Mutating an antibody Fv against Protein enhancer of rudimentary-like

The target is Protein enhancer of rudimentary-like, from Diptera.

Target sequence (residues cited without a prefix): MSHTILLVQPGACPQSRTFCDYESLNECMEGVCKSYEDHLKKLYPNKRTIKYEIGQLFDFIDTMRDICCLVYQKTTRTYAPFNKKWIKDKLYVMLRSAS

Starting Fv (heavy H: and light L:, each numbered sequentially): VH: EVQLVESGGGLVQPGGSLRLSCAASGFTVSNYSINWVRQAPGKGLEWVGEIKNDPEGGTTHYAESVKGRFTISRDDSKNSLYLQMNSLKTEDTAVYYCARANRNLEVGDIDVNPDSPWGQGTTVTVSS VL: DIVMTQTPLSLSVTPGQPASISCKSSQSLVNSKGRTYLNWVLQKPGQSPQRLIYEASNRDSGVPDRFSGSGSGTDFTLKISRVEAEDVGVYYCMQDYNLVTFGQGTKLEIK

Backbone model:
């Protein structure tokens, strides 16, 4: 339940760097899924629902030059950094429990 | 285009060793679980083993017929996996396939299906 | 190991007629969340295997709607509503609930 900042560099250009902030880690992970789902809706605009495998979500994450998140730690009042591998692990756990 | 390509098959004597390769393109191999499956001449498909995706720890599992003799590994830098076959027996003679497993999680309905590629196979012959 | 039993092992069908292949598992292929770990794989003559059906009833991309899968628990069926010449080959059921096992295969031929 910690404020979470997602940092993304989609392409090679450093000017493409962006961030989004979320009220919690879970909301951040849902935001990552939403980003991929929005991408799929652009590819398949006539589909009413979209089904994908988690490996496809991870491949989408791998198209980004860089991705990480900063998670607020109440005990230290600092943000702890987590990398792409950690993000994939959290997505896997979240999606497994919801299915 | 999503593809798997096996290589490294050949003729080997009983007791020998051989290493098969499976090169992936169009997807990141560490994001998926991958199976090795074999087919002896004139026979059906037989599962050999698997390597799990990275979130599941990249762990390996083997059929009893090959356990202790075969080892699956993955090289992420080459987007490839390998089947190391040791102490080969004549009953290991087969075409060997790699195939992407379909035990990944799915979200939503069935309007956009994931690929499930199989390679074209590589032939291993174990004979004196 | 989960044993997969297919019937029949061989099937000869007049073009345009239906075909049905049965697959029975030695234990349930459904997990606690209701997912079914049963797949159908076709190997055409001289080709690599290819998946037709996943999760018992979902057609893979590019698979014609004359193919349908059904069943749950331990009993599963693959149906072809109208067999065509291109459908010849060996059909395998495959479980991936616990490790992986294949049925013996059903060879489909045209009369």
């Amino acid at each position: 339940m910690s404020h979470t900042i997602l940092l993304v560099q989609p392409g090679a250009c450093p000017q493409s760097r962006t961030f989004c902030d979320y009220e919690s880690l879970n909301e951040c992970m849902e935001g990552v899924c939403k980003s991929y789902e929005d991408h799929l809706k652009k590819l398949y605009p006539n589909k009413r629902t979209i089904k994908y495998e988690i490996g496809q979500l991870f491949d989408f994450i791998d198209t980004m030059r860089d991705i990480c998140c900063l998670v607020y730690q109440k005990t230290t009042r600092t943000y702890a950094p987590f990398n792409k591998k950690w993000i994939k692990d959290k997505l896997y756990v979240m999606l497994r429990s919801a299915s | 285009e999503v593809q798997l390509v096996e290589s490294g098959g050949g003729l080997v004597q009983p007791g020998g060793s051989l290493r098969l390769s499976c090169a992936a393109s169009g997807f990141t191999v560490s994001n998926y679980s991958i199976n090795w499956v074999r087919q002896a001449p004139g026979k059906g498909l037989e599962w050999v083993g698997e390597i799990k995706n990275d979130p599941e720890g990249g762990t390996t599992h083997y059929a009893e017929s090959v356990k202790g003799r075969f080892t699956i590994s993955r090289d992420d830098s080459k987007n490839s996996l390998y089947l190391q076959m040791n102490s080969l027996k004549t009953e290991d003679t087969a075409v060997y396939y790699c195939a992407r497993a379909n035990r990944n999680l799915e979200v939503g309905d069935i309007d956009v299906n994931p690929d499930s590629p199989w390679g074209q196979g590589t032939t291993v012959t174990v004979s004196s | 190991d989960i044993v997969m039993t297919q019937t029949p092992l061989s099937l000869s069908v007049t073009p345009g007629q239906p075909a049905s292949i049965s697959c029975k598992s030695s234990q349930s292929l459904v997990n606690s969340k209701g997912r079914t770990y049963l797949n159908w794989v076709l190997q055409k003559p001289g080709q690599s295997p290819q998946r037709l059906i996943y999760e018992a009833s979902n057609r893979d991309s590019g698979v014609p709607d004359r193919f349908s899968g059904s069943g749950s628990g331990t009993d599963f069926t693959l149906k072809i509503s109208r067999v065509e010449a291109e459908d010849v080959g060996v059909y395998y059921c495959m479980q991936d609930y616990n490790l992986v096992t294949f049925g013996q295969g059903t060879k489909l031929e045209i009369k």

Every structure here is predicted, and every binding outcome is computed from those structures rather than measured.

Trial 1. Q: H:Asp54 has no stable target contact, and H:Asn104 rests against target Ile54. Is predicted binding up, down or flat after H:p.Asp54Ala and H:p.Asn104Arg? A: Down, so the starting design remains the current lead. H:Arg104 only grazes Tyr52 and Glu53, and the H:Asp111 backbone loses its hydrogen bond to Lys47. Arginine may be too long to settle against Ile54.

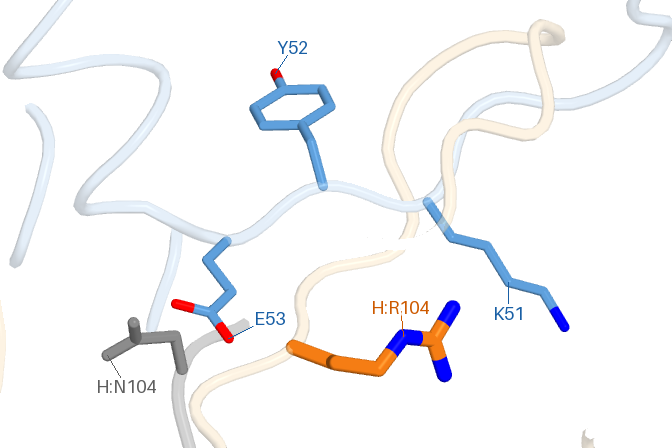
H:p.Asn104Arg near target Lys51, Tyr52 and Glu53, with the old binder laid onto the new pose (old side chain gray, new orange, target blue). These views use one predicted model apiece and draw its polar contacts as dashes; only those that persist from model to model count as bonds in the text.

Trial 2. Q: H:Ile110 brushes target Lys51, while L:Lys33 lies against Ser99 and hydrogen-bonds to the Ser97 backbone. Are H:p.Ile110Asp and L:p.Lys33Asn predicted to improve or spoil binding? A: They seem to do neither, and are dropped. H:Asp110 still brushes Lys51, L:Asn33 scarcely reaches Ser99, and H:Val112 leaves Tyr44. The light-chain hydrogen bond appears dispensable.

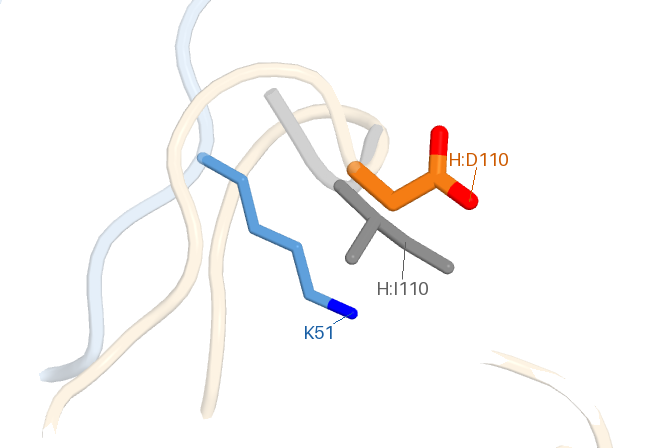
H:p.Ile110Asp beside target Lys51.

Trial 3. Q: H:Thr28 hydrogen-bonds to target Asp59 and Asp62, and H:Tyr32 to Asp59 and the backbones of Gly55 and Gln56. Would modelled binding be better or worse after H:p.Thr28Tyr and H:p.Tyr32Trp? A: Neither, it should be similar, and the lead stands. Both new residues bond to Asp59, but packing replaces the other hydrogen bonds. L:Arg35 gains a salt bridge to Glu53. The gains plausibly offset the losses.

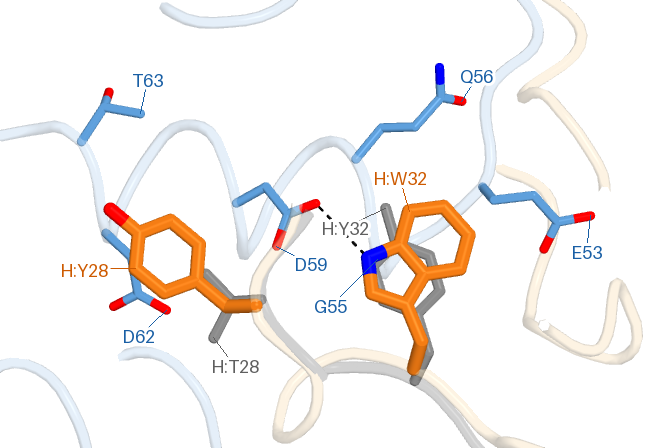
H:p.Tyr32Trp and H:p.Thr28Tyr with target Glu53, Gly55, Gln56, Asp59 and Asp62.

Trial 4. Q: H:Pro55 sits on target Phe58 and Tyr92, while H:Val107 packs against Tyr52 and Leu95 and pairs backbones with Tyr52. Is H:p.Pro55Ala with H:p.Val107Pro a predicted improvement over the current lead? A: No, it is a step backward. H:Ala55 keeps both aromatic neighbours, but H:Pro107 merely skims Ile50, and H:Glu106 loses its salt bridge to Lys51. Proline has no amide hydrogen and restricts the backbone, which probably disrupts the pairing.

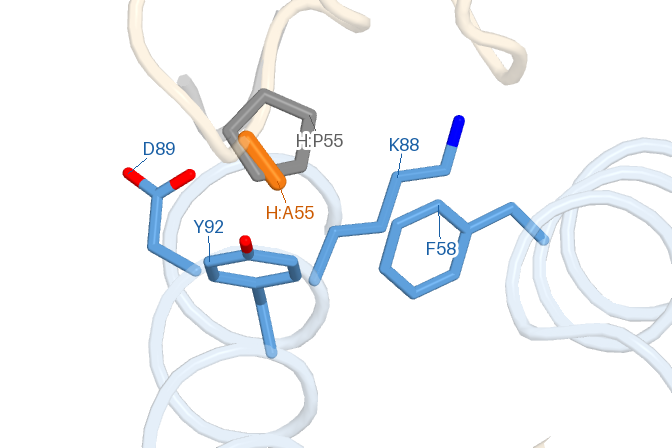
H:p.Pro55Ala among target Phe58, Lys88, Asp89 and Tyr92.

Trial 5. Q: H:Ala101 makes no lasting contact, and H:Gly108 lightly touches target Ile50 and Lys51. Are H:p.Ala101Leu and H:p.Gly108Ser neutral for predicted binding? A: No, together they are detrimental. H:Leu101 finds no partner, while H:Ser108 meets Glu37 and bonds to the Ile50 backbone. Hydrogen bonds from H:Thr28 to Asp62 and H:Asp111 to Lys47 disappear. The loop may need glycine's flexibility.

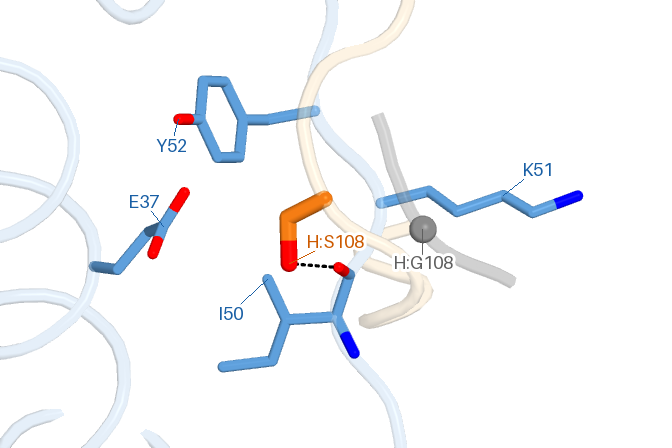
H:p.Gly108Ser with target Glu37, Ile50, Lys51 and Tyr52.

Trial 6. Q: H:Asn31 leans on target Phe58 and hydrogen-bonds to Asp59, Asp62 and Lys88, while H:Ile110 grazes Lys51. What would you expect H:p.Asn31Glu and H:p.Ile110Trp to do to binding strength? A: Probably weaken it greatly. The prediction yields no reliable binding arrangement, so new contacts are unknown. Glutamate beside the target aspartates could be repelled, though the bulky tryptophan may contribute.

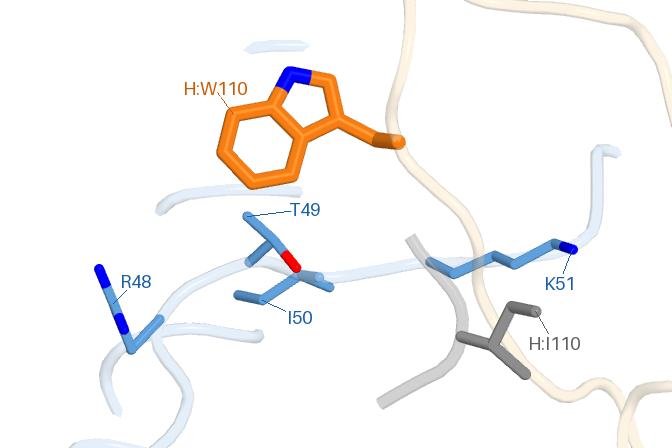
H:p.Ile110Trp laid onto the earlier design's pose, near target Arg48, Thr49, Ile50 and Lys51.

Trial 7. Q: H:Glu106 forms a salt bridge with target Lys51, and the H:Asp111 backbone bonds to Lys47. Is computed binding up, down or flat after H:p.Glu106Ile and H:p.Asp111Tyr? A: Down. H:Ile106 pairs backbones with Tyr52 and contacts Ile54 and Leu95, while H:Tyr111 lies against Lys47 and pairs with Thr49. Isoleucine takes up contacts that H:Val107 makes in the lead, suggesting an unfavourable slip of the CDR-H3 loop.

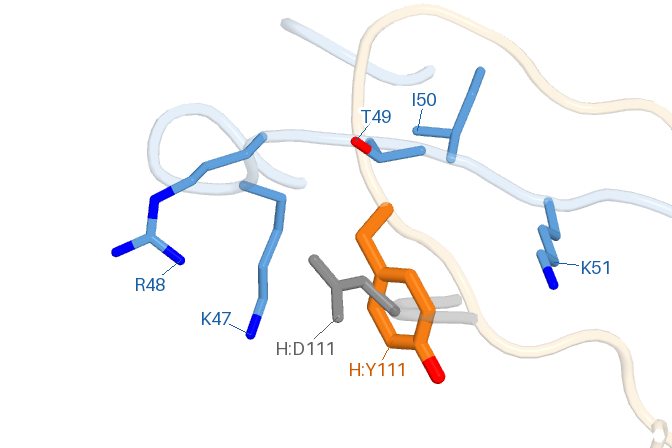
H:p.Asp111Tyr along target Lys47 to Lys51.

Trial 8. Q: H:Asp54 has no consistent partner, and H:Pro114 rests on target Glu53. Are H:p.Asp54Glu and H:p.Pro114Ile predicted to improve or spoil binding? A: They tend to spoil it. H:Glu54 just reaches Lys85, and H:Ile114 spreads over Tyr52, Glu53 and Gln56. H:Asp111 moves its backbone bond from Lys47 to Ile50. The added contacts do not explain the decline, but proline's rigidity may matter.

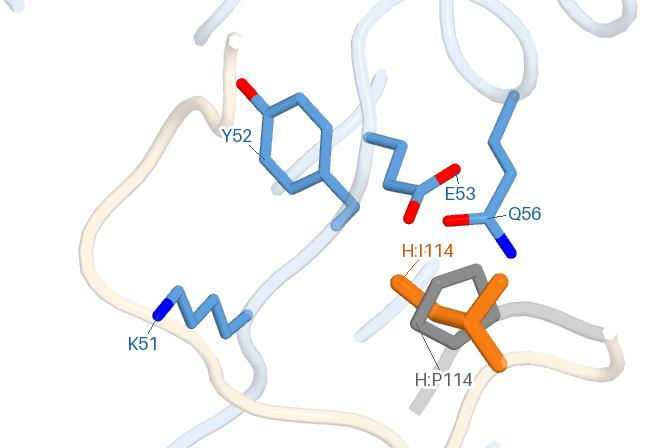
H:p.Pro114Ile with target Lys51, Tyr52, Glu53 and Gln56.

Trial 9. Q: H:Asp54 is again unengaged, and H:Glu106 pairs its charge with target Lys51. Would predicted binding be better or worse after H:p.Asp54Tyr and H:p.Glu106Tyr? A: Neither, so the lead is unchanged. H:Tyr54 lies along Lys85 and Lys88 and bonds to the Lys85 backbone. H:Tyr106 contacts Lys51 without a salt bridge, and H:Asp111 loses its Lys47 bond. Either those interactions matter little or the new ones compensate.

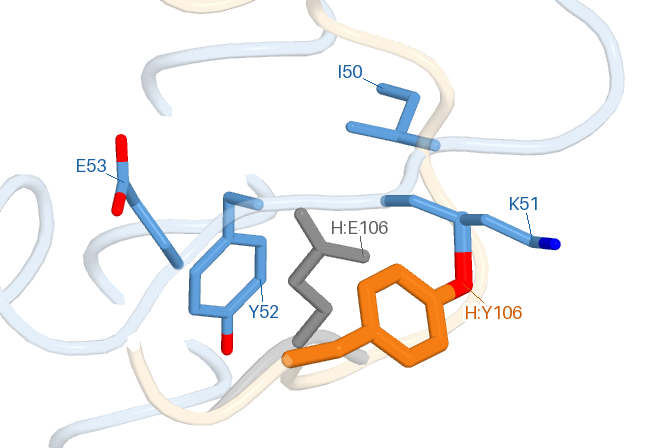
H:p.Glu106Tyr near target Ile50 to Glu53.

Trial 10. Q: H:Glu56 packs against and hydrogen-bonds to target Tyr92, and H:Arg100 brushes Glu53. Is H:p.Glu56Asp with H:p.Arg100Ser a modelled improvement over the current lead? A: No, it is a step backward. Neither new residue holds a target contact, H:Pro55 leaves Phe58, and H:Thr28 loses its bond to Asp59. Aspartate keeps the charge but is probably too short to reach Tyr92.

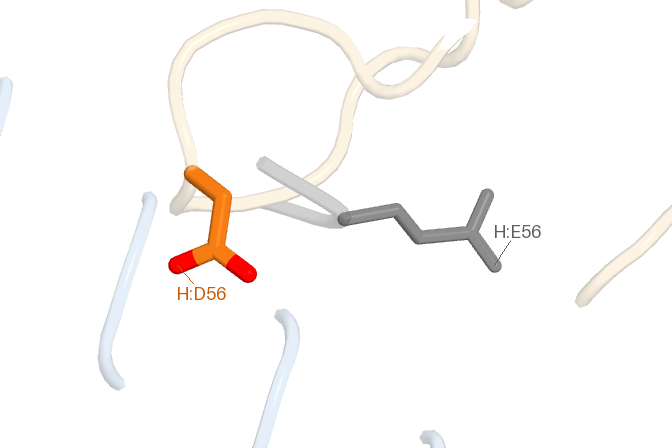
H:p.Glu56Asp, with the old binder laid onto the new pose and no target residue near enough to draw.

Trial 11. Q: H:Phe27 skims target Asp59, and H:Pro55 sits on Phe58 and Tyr92. Are H:p.Phe27Asn and H:p.Pro55Ala neutral for predicted binding? A: No, the pair is detrimental. Both positions keep their contacts, and the lost bond from H:Asp111 to Lys47 also goes in the neutral trial 9, so contacts explain little. The original rings may help shape their loops.

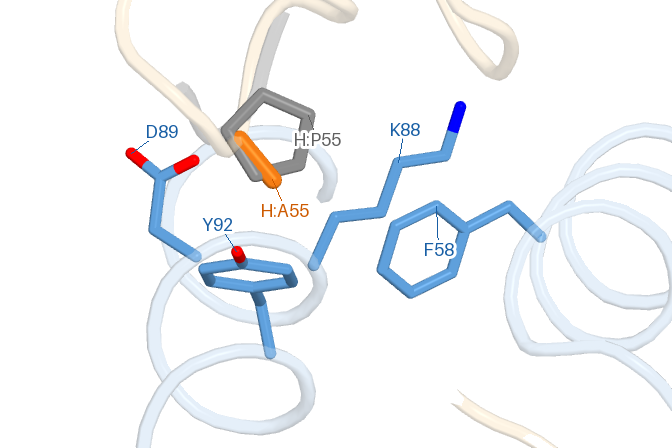
H:p.Pro55Ala beside target Phe58, Lys88, Asp89 and Tyr92.

Trial 12. Q: H:Asn31 bonds to target Asp59, Asp62 and Lys88, and H:Glu106 bridges to Lys51. What would you expect H:p.Asn31Arg and H:p.Glu106Phe to do to binding strength? A: Probably weaken it greatly. The model cannot place this variant with confidence. Both charges at H:Asn31 now accompany steep declines, suggesting that this mixed-charge site prefers a small neutral amide, although neither mutation is tested alone.

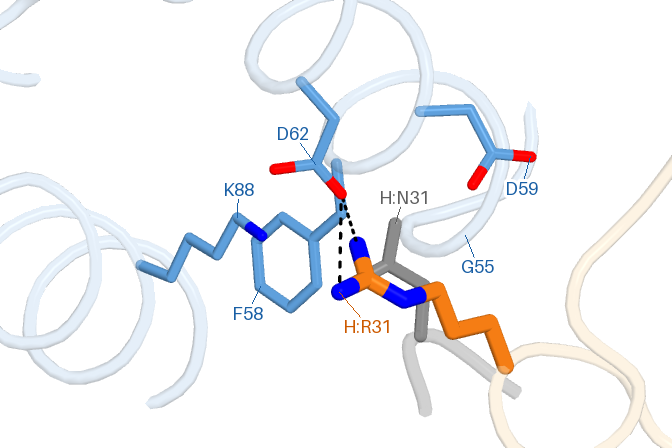
H:p.Asn31Arg with target Gly55, Phe58, Asp59, Asp62 and Lys88.

Trial 13. Q: H:Arg103 has no stable contact, and H:Asp109 rests on target Thr49. Is predicted binding up, down or flat after H:p.Arg103Ile and H:p.Asp109Gly? A: Up, and this variant becomes the current lead. H:Ile103 only grazes Glu53, and H:Gly109 skims Thr49, Ile50 and Lys51. Such faint contacts do not explain the gain. Glycine may let the loop lie more comfortably along the target backbone.

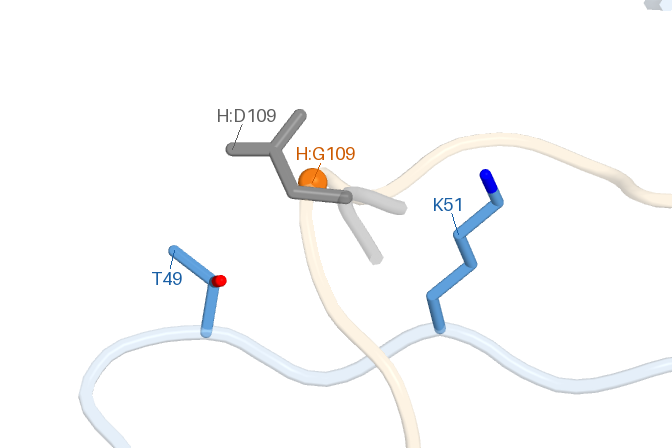
H:p.Asp109Gly near target Thr49 and Lys51.

Trial 14. Q: In the new lead, H:Asp54 just reaches target Lys85, and H:Leu105 lightly touches Lys51, Tyr52 and Ser99. Are H:p.Asp54Glu and H:p.Leu105Pro predicted to improve or spoil binding? A: They spoil it badly. H:Glu54 still grazes Lys85, H:Pro105 meets Arg96, and H:Ile110 trades its backbone bond to Thr49 for one to Ile50. Proline may misalign the loop, though H:Glu54 also appears in the setback of trial 8.

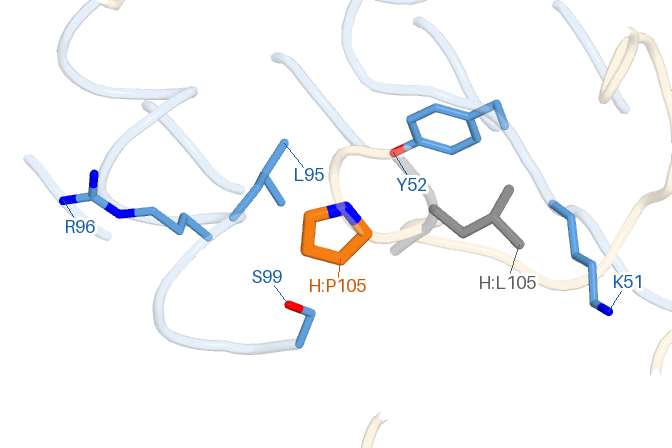
H:p.Leu105Pro with target Lys51, Tyr52, Leu95, Arg96 and Ser99.

Trial 15. Q: H:Leu105 brushes target Lys51, Tyr52 and Ser99, while the H:Ile110 backbone bonds to Thr49 and Lys51. Is H:p.Leu105Ala with H:p.Ile110Gln a predicted improvement over the current lead? A: Yes, and both are carried forward. H:Ala105 pairs backbones with Tyr52 and nestles against it and Leu95. H:Gln110 keeps the Lys51 bond and reaches Lys47, while H:Ile103 pairs backbones with Ile54. The small alanine plausibly lets the main chain approach more closely.

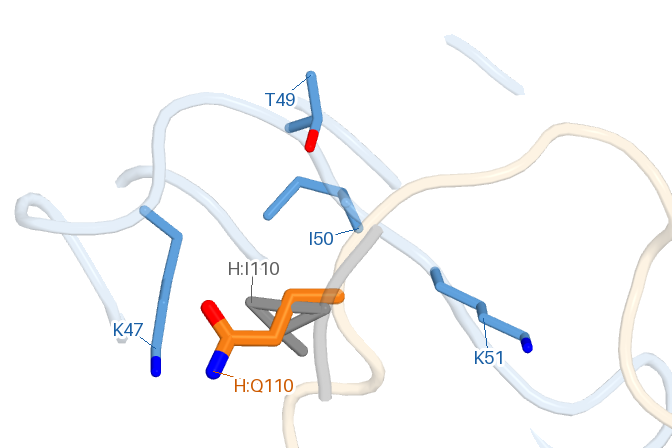
H:p.Ile110Gln beside target Lys47, Thr49, Ile50 and Lys51.

Trial 16. Q: H:Ala101 now grazes target Glu53, and H:Glu106 has no steady partner. Are H:p.Ala101Leu and H:p.Glu106Pro neutral for computed binding? A: No, they are beneficial and join the lead. H:Leu101 makes no stable contact, while H:Pro106 fits against Lys51 and Ser99. The H:Asn104 backbone gains a bond to Glu53 as H:Ile103 releases Ile54. Proline may fix a useful bend, but the leucine, also present in the setback of trial 5, could contribute here.

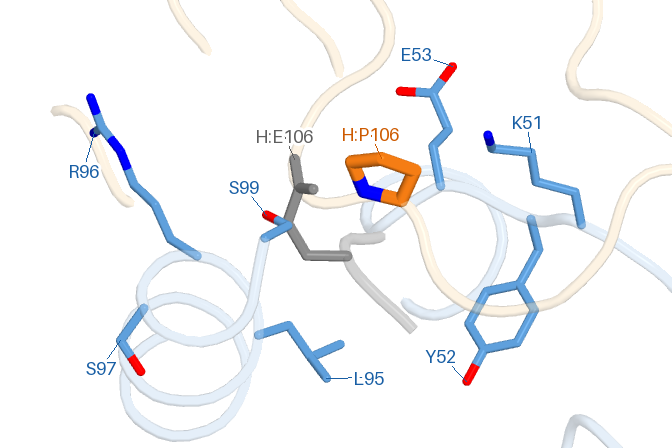
H:p.Glu106Pro with target Lys51 to Glu53, Leu95 to Ser97, and Ser99.

Trial 17. Q: The H:Thr28 backbone bonds to target Asp59, and H:Asn53 skims Ile54 and Tyr92. What would you expect H:p.Thr28Asn and H:p.Asn53Tyr to do to binding strength? A: Probably weaken it. H:Asn28 adds a bond to Asp62, and H:Tyr53 meets Phe58 and Tyr92 and bonds to Asp89. However, H:Pro55 leaves Phe58, H:Tyr32 stops packing against Gln56, and H:Ala105 leaves Leu95. The new ring may crowd out a better fit.

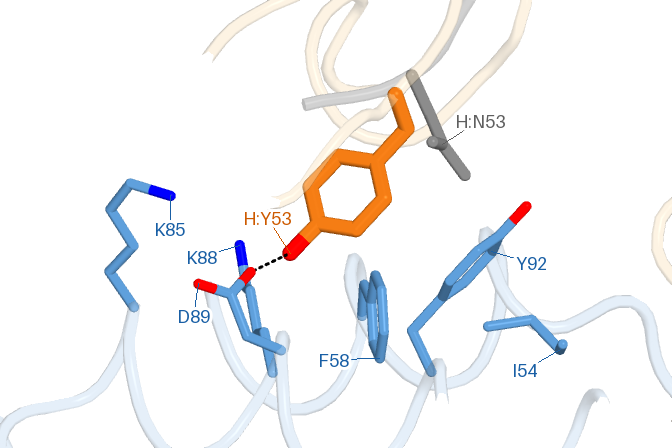
H:p.Asn53Tyr among target Ile54, Phe58, Asp89 and Tyr92.

Trial 18. Q: H:Asp111 now rests on target Lys47 and Thr49 and forms a hydrogen-bond network with Thr49 and the Arg48 backbone, while L:Lys33 engages Ser97 and Ser99. Is predicted binding up, down or flat after H:p.Asp111Trp and L:p.Lys33Tyr? A: Far down. H:Trp111 loses the network and only packs against Lys51, and L:Tyr33 keeps Ser99 but not Ser97. Since trial 2 tolerates losing the Ser97 bond, replacing the aspartate is the likelier cause.

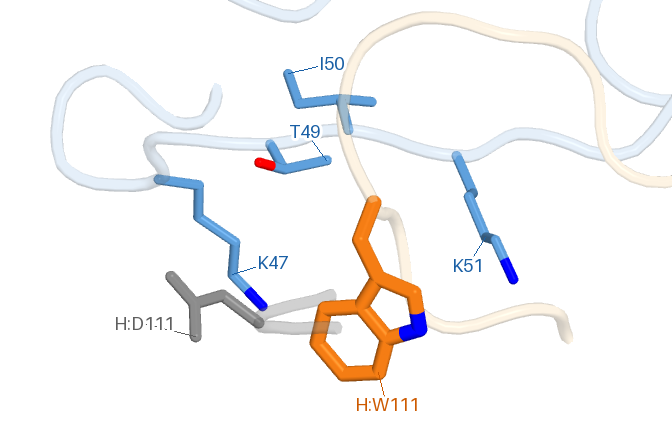
H:p.Asp111Trp near target Lys47, Thr49, Ile50 and Lys51, with the old binder laid onto the new pose.

The best design is the lead from trial 16, predicted to bind far better than the start. It carries H:p.Ala101Leu, H:p.Arg103Ile, H:p.Leu105Ala, H:p.Glu106Pro, H:p.Asp109Gly and H:p.Ile110Gln.

Final sequence: VH: EVQLVESGGGLVQPGGSLRLSCAASGFTVSNYSINWVRQAPGKGLEWVGEIKNDPEGGTTHYAESVKGRFTISRDDSKNSLYLQMNSLKTEDTAVYYCARLNINAPVGGQDVNPDSPWGQGTTVTVSS VL: DIVMTQTPLSLSVTPGQPASISCKSSQSLVNSKGRTYLNWVLQKPGQSPQRLIYEASNRDSGVPDRFSGSGSGTDFTLKISRVEAEDVGVYYCMQDYNLVTFGQGTKLEIK

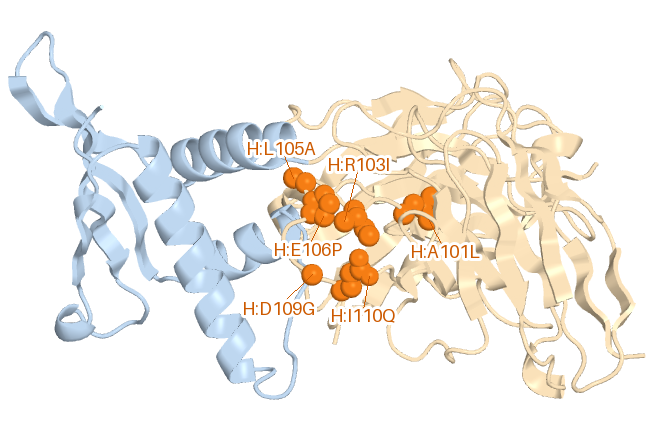
The final complex, with the target pale blue, the binder pale orange and side chains that differ from the start as orange spheres.

For this target, the predictions favor a CDR-H3 whose backbone hydrogen-bonds along target Thr49 to Ile54, and every retained mutation lies in that loop. They favor small residues at H:Ala105, H:Gly108 and H:Gly109, rigid ones at H:Pro106 and H:Pro114, and a short hydrogen-bond acceptor at H:Asp111. Compact hydrophobic side chains complete the fit, with H:Val107 on Tyr52 and Leu95 and H:Val112 on Tyr44 and Ile50.

On the target's helices, they favor a neutral amide at H:Asn31, a hydrogen-bonding aromatic at H:Tyr32, and H:Pro55 and H:Glu56 against the patch of Phe58 and Tyr92. Modelled salt bridges join H:Glu56 to Arg96, H:Arg100 to Glu53 and L:Glu55 to Lys51.

The predictions disfavor long charged replacements for H:Asn31, aromatics in place of H:Asn53 or H:Asp111, a shorter acid at H:Glu56, and proline in place of H:Ala105 or H:Val107. Because the mutations come in pairs, each single-position preference remains an inference.